# Mutations in a nanobody modelled against Enterococcus DhaM

A glutamate on a helix of DhaM accepts hydrogen bonds from a stretch of the starting nanobody's CDR2 backbone. The target, the phosphoryl donor subunit of Enterococcus dihydroxyacetone kinase (possibly one domain of it), presents this residue among further glutamates, hydrophobic side chains and lysines. All structures and binding effects described here come from computation rather than experiment.

Target sequence: MNGILLVSHSKKITDGLKEMIEEMIGTDSKASIYSLGGMEDGRLGTSATKILDGIQECKDFRNIFIFCDIGSAVLSAEVAIEMASEELLKKIMLIDAPLVEGAFTVSVQASVMNSKEDILKDILSYY

Starting nanobody: DVQLQASGGGSVQAGGSLRLSCVASQNTDSFLFMGWYRQVPGSQRERVALILRYRTSYAGSVEGRFTISRDNAKNSIYLQMNNLKPEDSAVYYCRAINGEDYWGQGTQVTVSS

Computed backbone of the complex, before any changes:
Amino acid sequence: MNGILLVSHSKKITDGLKEMIEEMIGTDSKASIYSLGGMEDGRLGTSATKILDGIQECKDFRNIFIFCDIGSAVLSAEVAIEMASEELLKKIMLIDAPLVEGAFTVSVQASVMNSKEDILKDILSYY
Amino acid sequence: DVQLQASGGGSVQAGGSLRLSCVASQNTDSFLFMGWYRQVPGSQRERVALILRYRTSYAGSVEGRFTISRDNAKNSIYLQMNNLKPEDSAVYYCRAINGEDYWGQGTQVTVSS
Repeated sequence: MNGILLVSHSKKITDGLKEMIEEMIGTDSKASIYSLGGMEDGRLGTSATKILDGIQECKDFRNIFIFCDIGSAVLSAEVAIEMASEELLKKIMLIDAPLVEGAFTVSVQASVMNSKEDILKDILSYY
Repeated sequence: DVQLQASGGGSVQAGGSLRLSCVASQNTDSFLFMGWYRQVPGSQRERVALILRYRTSYAGSVEGRFTISRDNAKNSIYLQMNNLKPEDSAVYYCRAINGEDYWGQGTQVTVSS
């Protein structure tokens, strides 16, 4: 299993992106998509706690890929990474790619692959 | 394969300073984070300081005394340790993570009272 963590100031942005990705990757997918935009109550903003909860849901997964829309969302993701258990840190990759295009590309590959090298090779050619 | 080379340990009197260095075999920006950990015999390694792309963080016991920094041109991170105390005595290890977990060889720090 691979975790795809979507981070933005807007819950609606990450919810919509999750729906779009799930429509494309089908059943029996190795990828689980997590909409982590917005605050815990759904208001605009980012929450390191919400992001950390998403990381924890992926504790038994092979890889955890985090995508952010803008710089302040990256800061919240880094706070969550600092709070994560030492065991989880080796599974986490914070991907330097545009949220929509990067998350879509990686999700398609992660739906059928286990190796982070194989999953990520197309994102290098794209960007 | 990533290689990490830690250096700069030694013996110092309480109140003194040391600067640890860690040189990576690749650009330090390619890691999710790098950091310093320390271990006293019979204990687990404990986190001392982390450096990510935009953030640094410190264990409470060293905050205000230790400073982690990065020099990407030299593929290196550093730990400036000021106002050293006997309880800071340990083997210090450099760590880097990029989907894989890499550790350097330790460097001994000994602080005498």

Numbering is sequential along each chain and follows no antibody scheme. Mutations are always in the binder. Each variant is built from and compared with the reference, the best design so far.

## Leu32 to Phe and Gly99 to Arg

Leu32 of CDR1 rests on target Ile81 and Ile92, while Gly99 of CDR3 makes a backbone hydrogen bond to target Lys116. The variant is far inferior by the score and has no dependable pose. The ring may crowd its site, or arginine may be repelled by the lysine.

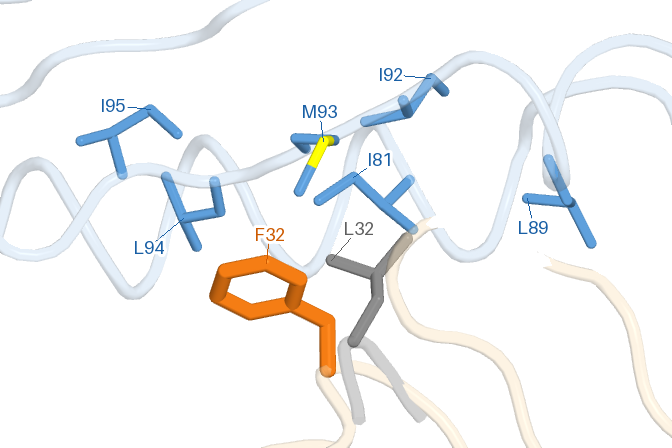
Leu32 to Phe near Ile81 and Ile92, overlaid on the reference pose, with the old side chain gray, the new one orange and target residues blue. Each close-up shows one of several predicted models, with close polar atoms joined by dashes; some don't hold up in repeat predictions, and the text doesn't count them.

## Leu52 to Ile and Tyr54 to Glu

In CDR2, Leu52 contacts target Glu78, Ile81 and Glu82. Tyr54 covers target Val74, Leu75 and Glu78, the glutamate that binds the loop's backbone. The modelled interface deteriorates sharply, leaving the pose uncertain. A carboxylate plausibly suits neither this hydrophobic patch nor its acidic edge, though Ile52 may contribute.

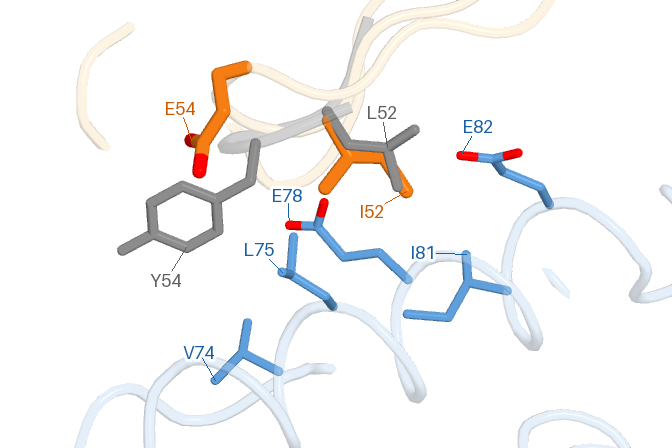
Leu52 to Ile and Tyr54 to Glu, overlaid on the reference pose beside Val74, Leu75, Glu78 and Ile81.

## Tyr54 to Phe and Arg55 to Val

Tyr54 lies on the same patch, and Arg55 runs along target Glu78 and Val79 to a salt bridge with Glu82. This pair comes out far behind in the prediction, without a reliable placement. Valine may be too short to cover that surface, but the lost tyrosine hydroxyl could also matter.

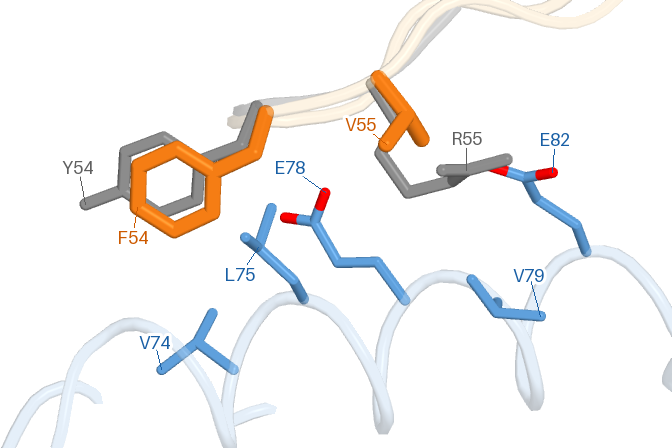
Tyr54 to Phe and Arg55 to Val, overlaid on the reference pose near Leu75, Glu78, Val79 and Glu82.

## Ile97 to Pro and Asp101 to Ala

Ile97 of CDR3 leans on target Leu89 and Lys90, and Asp101 only grazes that lysine. Predicted affinity is much lower, and no trustworthy pose emerges. Proline may distort the loop, while alanine removes a potentially helpful negative charge.

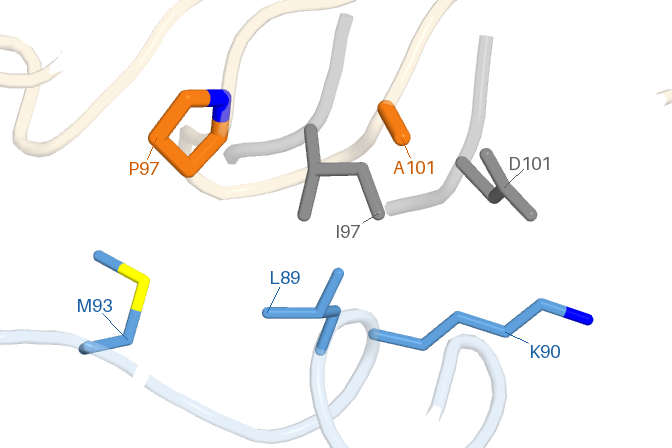
Ile97 to Pro and Asp101 to Ala near Leu89 and Lys90.

## Gly99 to Ala and Glu100 to Gly

Gly99 bonds through its backbone to target Lys116, which Glu100 brushes along with Lys90. The modelled interaction gets much weaker and its geometry is unresolved. The contacts offer no clear explanation.

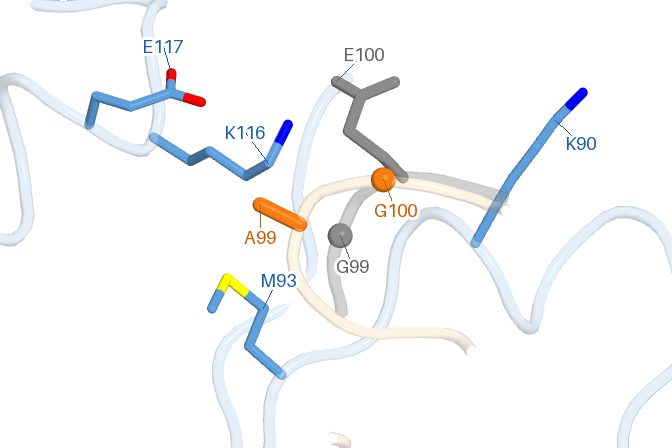
Gly99 to Ala and Glu100 to Gly, overlaid on the reference pose near Lys90 and Lys116.

## Phe33 to Trp and Leu52 to Ile

Phe33 of CDR1 meets target Leu89, and Leu52 sits against the helix bearing Glu78 and Glu82. The prediction puts this variant far behind and cannot place it securely. Ile52 has now accompanied two losses, so branching near the backbone may fit poorly there.

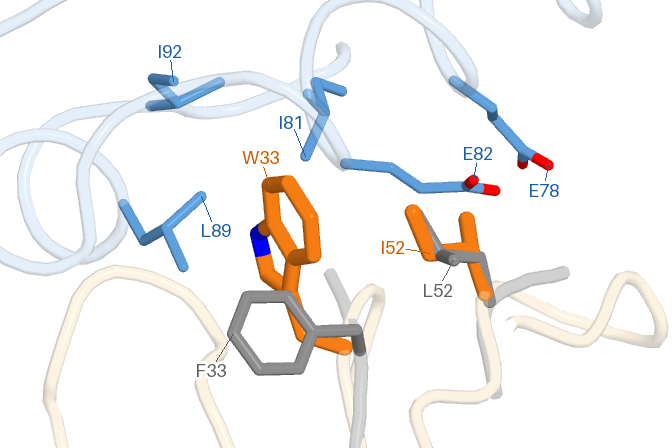
Phe33 to Trp and Leu52 to Ile, overlaid on the reference pose near Glu78, Ile81, Glu82 and Leu89.

## Arg55 to His and Gly99 to His

Arg55 pairs with target Glu82, and Gly99 bonds to target Lys116. By the score the result is markedly inferior, with no settled pose. A rigid, polar ring may pack badly at either position.

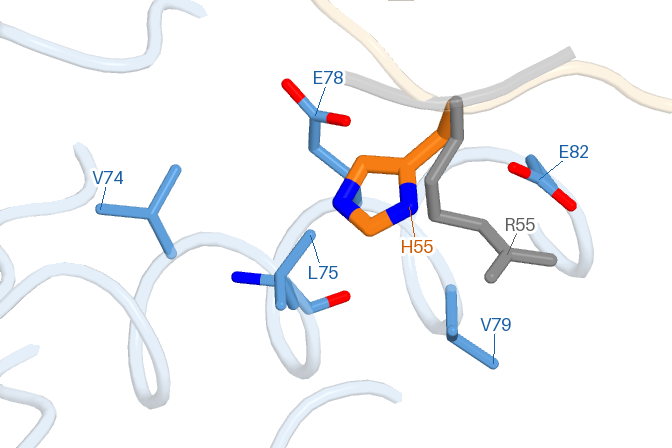
Arg55 to His, overlaid on the reference pose near Glu78, Val79 and Glu82.

## Arg53 to Lys and Ile97 to Leu

Arg53 engages target Glu78 through its backbone, and Ile97 touches target Leu89 and Lys90. Predicted affinity is essentially unchanged, so the starting design remains the reference. Both replacements keep these contacts, probably because the backbone bond and aliphatic packing survive conservative exchanges.

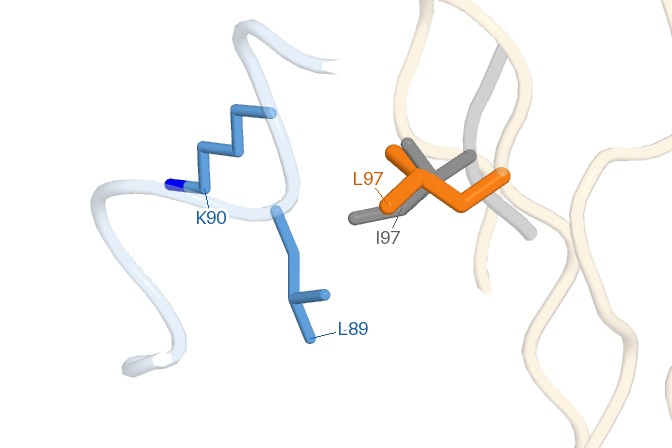
Ile97 to Leu beside Leu89 and Lys90.

## Phe33 to Trp and Ile97 to Phe

Phe33 and Ile97 both lie against target Leu89, with Ile97 also reaching Lys90. The modelled interface improves, and this variant becomes the reference.

Trp33 stays on Leu89, while Phe97 trades it for target Met93 and retains Lys90. Binder Leu50 gains contact with target Glu82, and binder Leu32 leaves Ile92. Larger rings probably cover the nonpolar surface more fully, although neither can be credited alone. Tolerance of Trp33 here adds to the suspicion of Ile52.

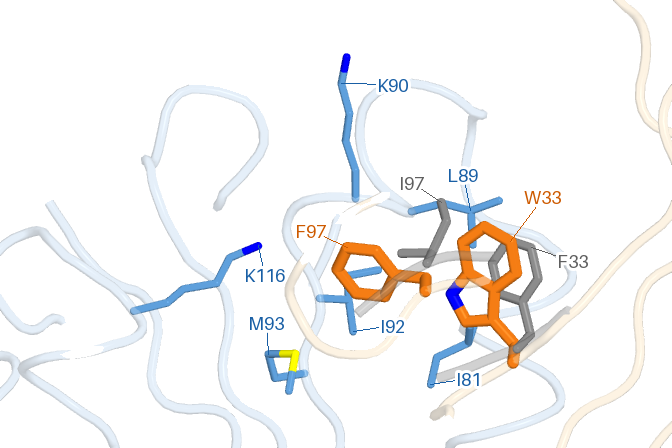
Phe33 to Trp and Ile97 to Phe around Leu89, Lys90 and Met93.

## Phe97 to Leu and Gly99 to Lys

Phe97 rests on target Lys90 and Met93, and Gly99 still bonds to Lys116. Predicted affinity falls steeply, and the pose is doubtful. Since Leu97 was tolerated earlier, albeit alongside Phe33, a positive charge beside target Lys116 is the likelier cause.

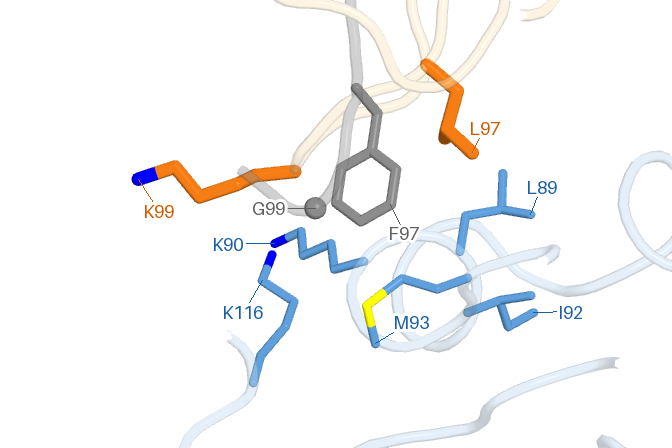
Phe97 to Leu and Gly99 to Lys near Lys90, Met93 and Lys116.

## Leu32 to Trp and Arg95 to Met

Leu32 now contacts target Met93 and Leu94, while Arg95 of CDR3 forms a salt bridge with target Glu86. The modelled interaction becomes far weaker, with no convincing arrangement. Methionine cannot supply the charge pair, and a ring at position 32 may again be too bulky.

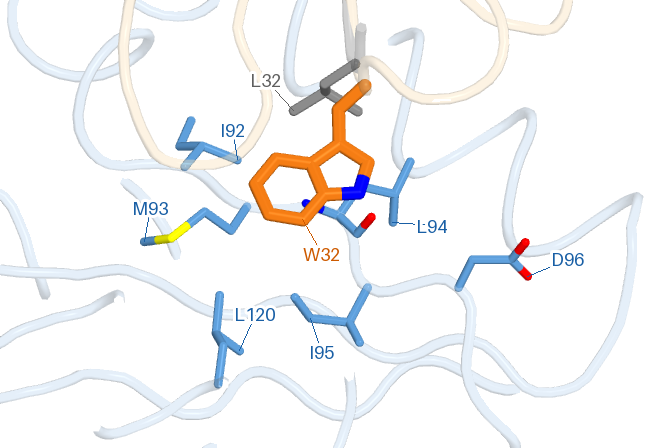
Leu32 to Trp near Ile92, Met93 and Leu94.

## Trp33 to Tyr and Phe97 to Glu

Trp33 covers target Leu89, and Phe97 covers Lys90 and Met93. The variant comes out far behind in the prediction and lacks a reliable pose. Glutamate could pair with the lysine, but losing hydrophobic contact probably costs more. The effect of Tyr33 is not separable.

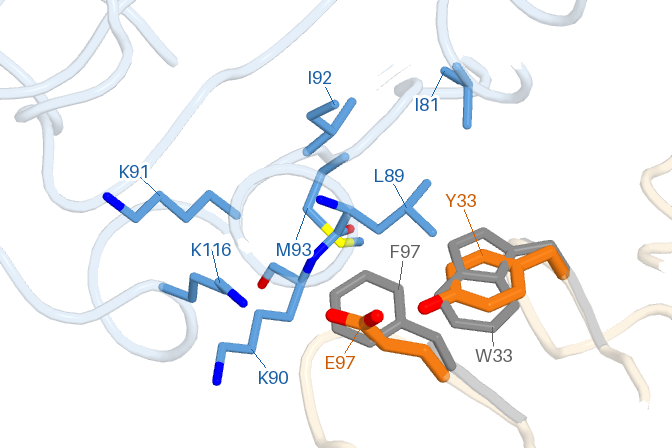
Trp33 to Tyr and Phe97 to Glu, overlaid on the reference pose near Leu89, Lys90 and Met93.

## Leu50 to Lys and Phe97 to Tyr

Leu50 of CDR2 touches target Glu82, and Phe97 lies on Lys90 and Met93. The modelled interface deteriorates severely, and its geometry is uncertain. Although lysine complements glutamate in charge, burying it or the added hydroxyl may be costly.

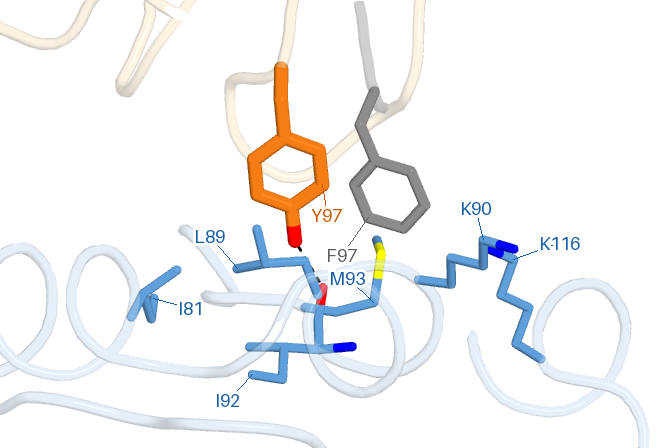
Phe97 to Tyr near Lys90 and Met93.

## Leu32 to Gln and Arg55 to Ile

Leu32 sits on target Met93 and Leu94. Arg55 spans target Glu78, Val79 and Glu82, with a backbone bond to the first and a salt bridge to the last. The variant is superior by the score and replaces the reference.

Gln32 keeps contact with Leu94 and hydrogen-bonds to the backbone of target Ile92 and Leu94; an amide suits such a strand edge. Ile55 preserves the packing but loses both polar links. Target Glu82 instead gains a salt bridge from binder Arg47 and a hydrogen bond from binder Ser57, which may compensate. Isoleucine may fit better than valine or histidine, but every replacement came with a second mutation.

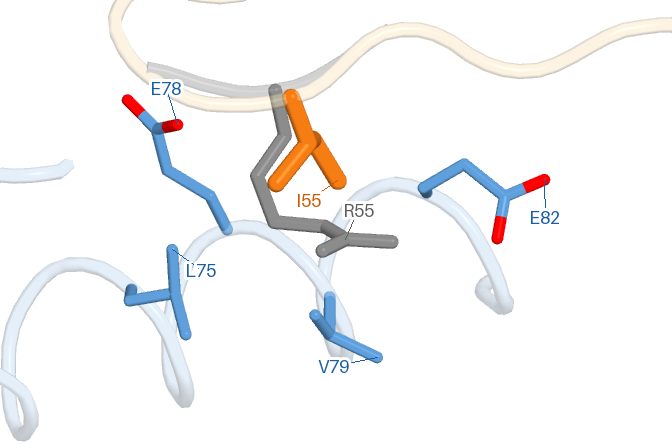
Arg55 to Ile against Glu78, Val79 and Glu82.

## Gly99 to Ile and Glu100 to Tyr

Gly99 offers only its backbone bond to target Lys116, and Glu100 has no persistent target contact. Predicted affinity is higher, and both mutations enter the reference.

Ile99 keeps the bond and adds packing against target Lys116, Leu120 and Leu124. Tyr100 lies along Lys116 and Glu117 and hydrogen-bonds to the latter. Together they appear to extend the interface along this helix. Position 99 evidently has room for a side chain, and its leucine neighbours may explain why small, polar or charged replacements fared differently.

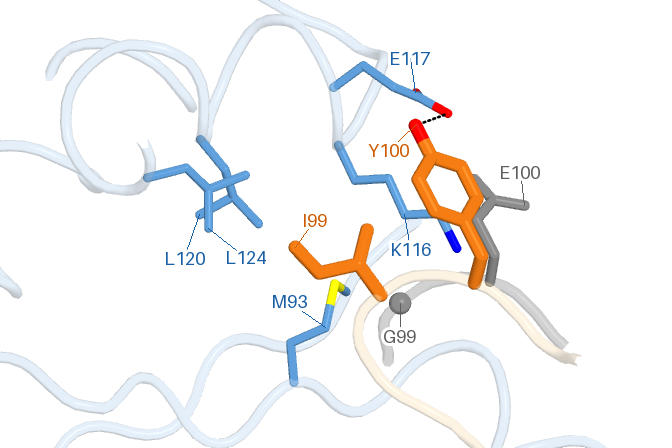
Gly99 to Ile and Glu100 to Tyr beside Lys116, Glu117, Leu120 and Leu124.

## Asp29 to Ser and Arg53 to Pro

Asp29 of CDR1 makes no lasting target contact. Arg53 bonds through its backbone to target Glu78 and now also forms a salt bridge with target Asp96. The modelled interaction gets weaker, so the reference stands.

Ser29 remains out of contact, and Pro53 merely rests on Glu78. Proline has neither a backbone NH nor a charge, so losing both polar links probably explains the decline.

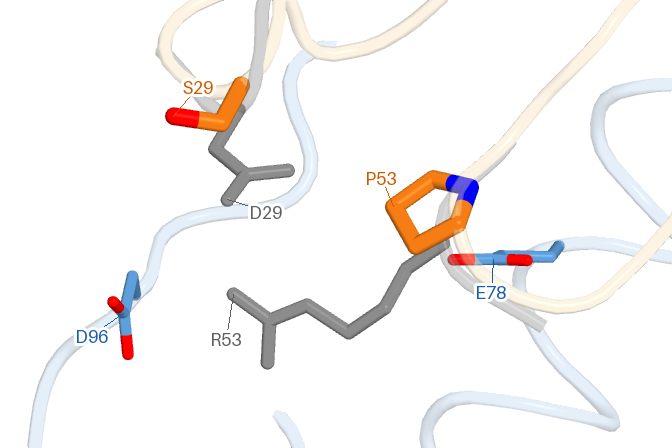
Asp29 to Ser and Arg53 to Pro, with target Glu78 and Asp96.

## What the predictions favor

The best design carries Gln32, Trp33, Ile55, Phe97, Ile99 and Tyr100. It is far superior to the start by the score, and its interface is modelled with confidence.

Final nanobody: DVQLQASGGGSVQAGGSLRLSCVASQNTDSFQWMGWYRQVPGSQRERVALILRYITSYAGSVEGRFTISRDNAKNSIYLQMNNLKPEDSAVYYCRAFNIYDYWGQGTQVTVSS

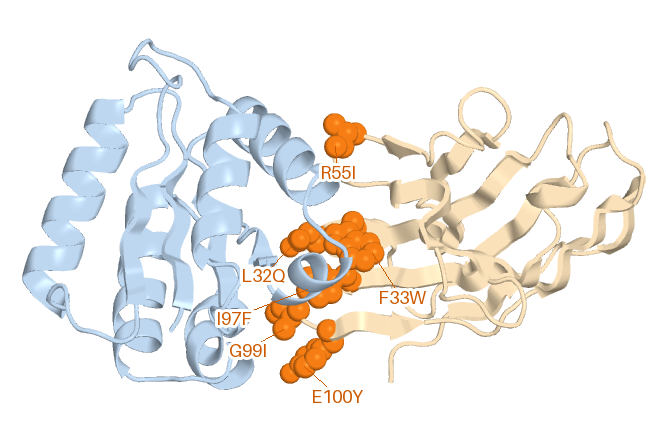
The final complex, with the target pale blue, the binder pale orange and the mutated side chains as orange spheres.

On the acidic helix, the predictions favor backbone hydrogen bonds from binder positions 53 and 54 to target Glu78, with Leu52, Tyr54 and Ile55 supplying packing. Binder Arg47 and Ser57 serve target Glu82, while Tyr37, Arg47 and Arg95 hold Glu86.

Elsewhere they favor an amide at binder position 32 for the target strand, and large hydrophobic rings at 33 and 97 for target Leu89, Lys90 and Met93. An aliphatic side chain at 99 suits target Leu120 and Leu124, and tyrosine at 100 suits Lys116 and Glu117.

Choices to avoid include rings at 32, lysine at 50, isoleucine at 52, acids at 54 or 97, proline at 53 or 97, loss of Arg95, and positive charge at 99. Because mutations were always paired, each of these preferences remains an inference.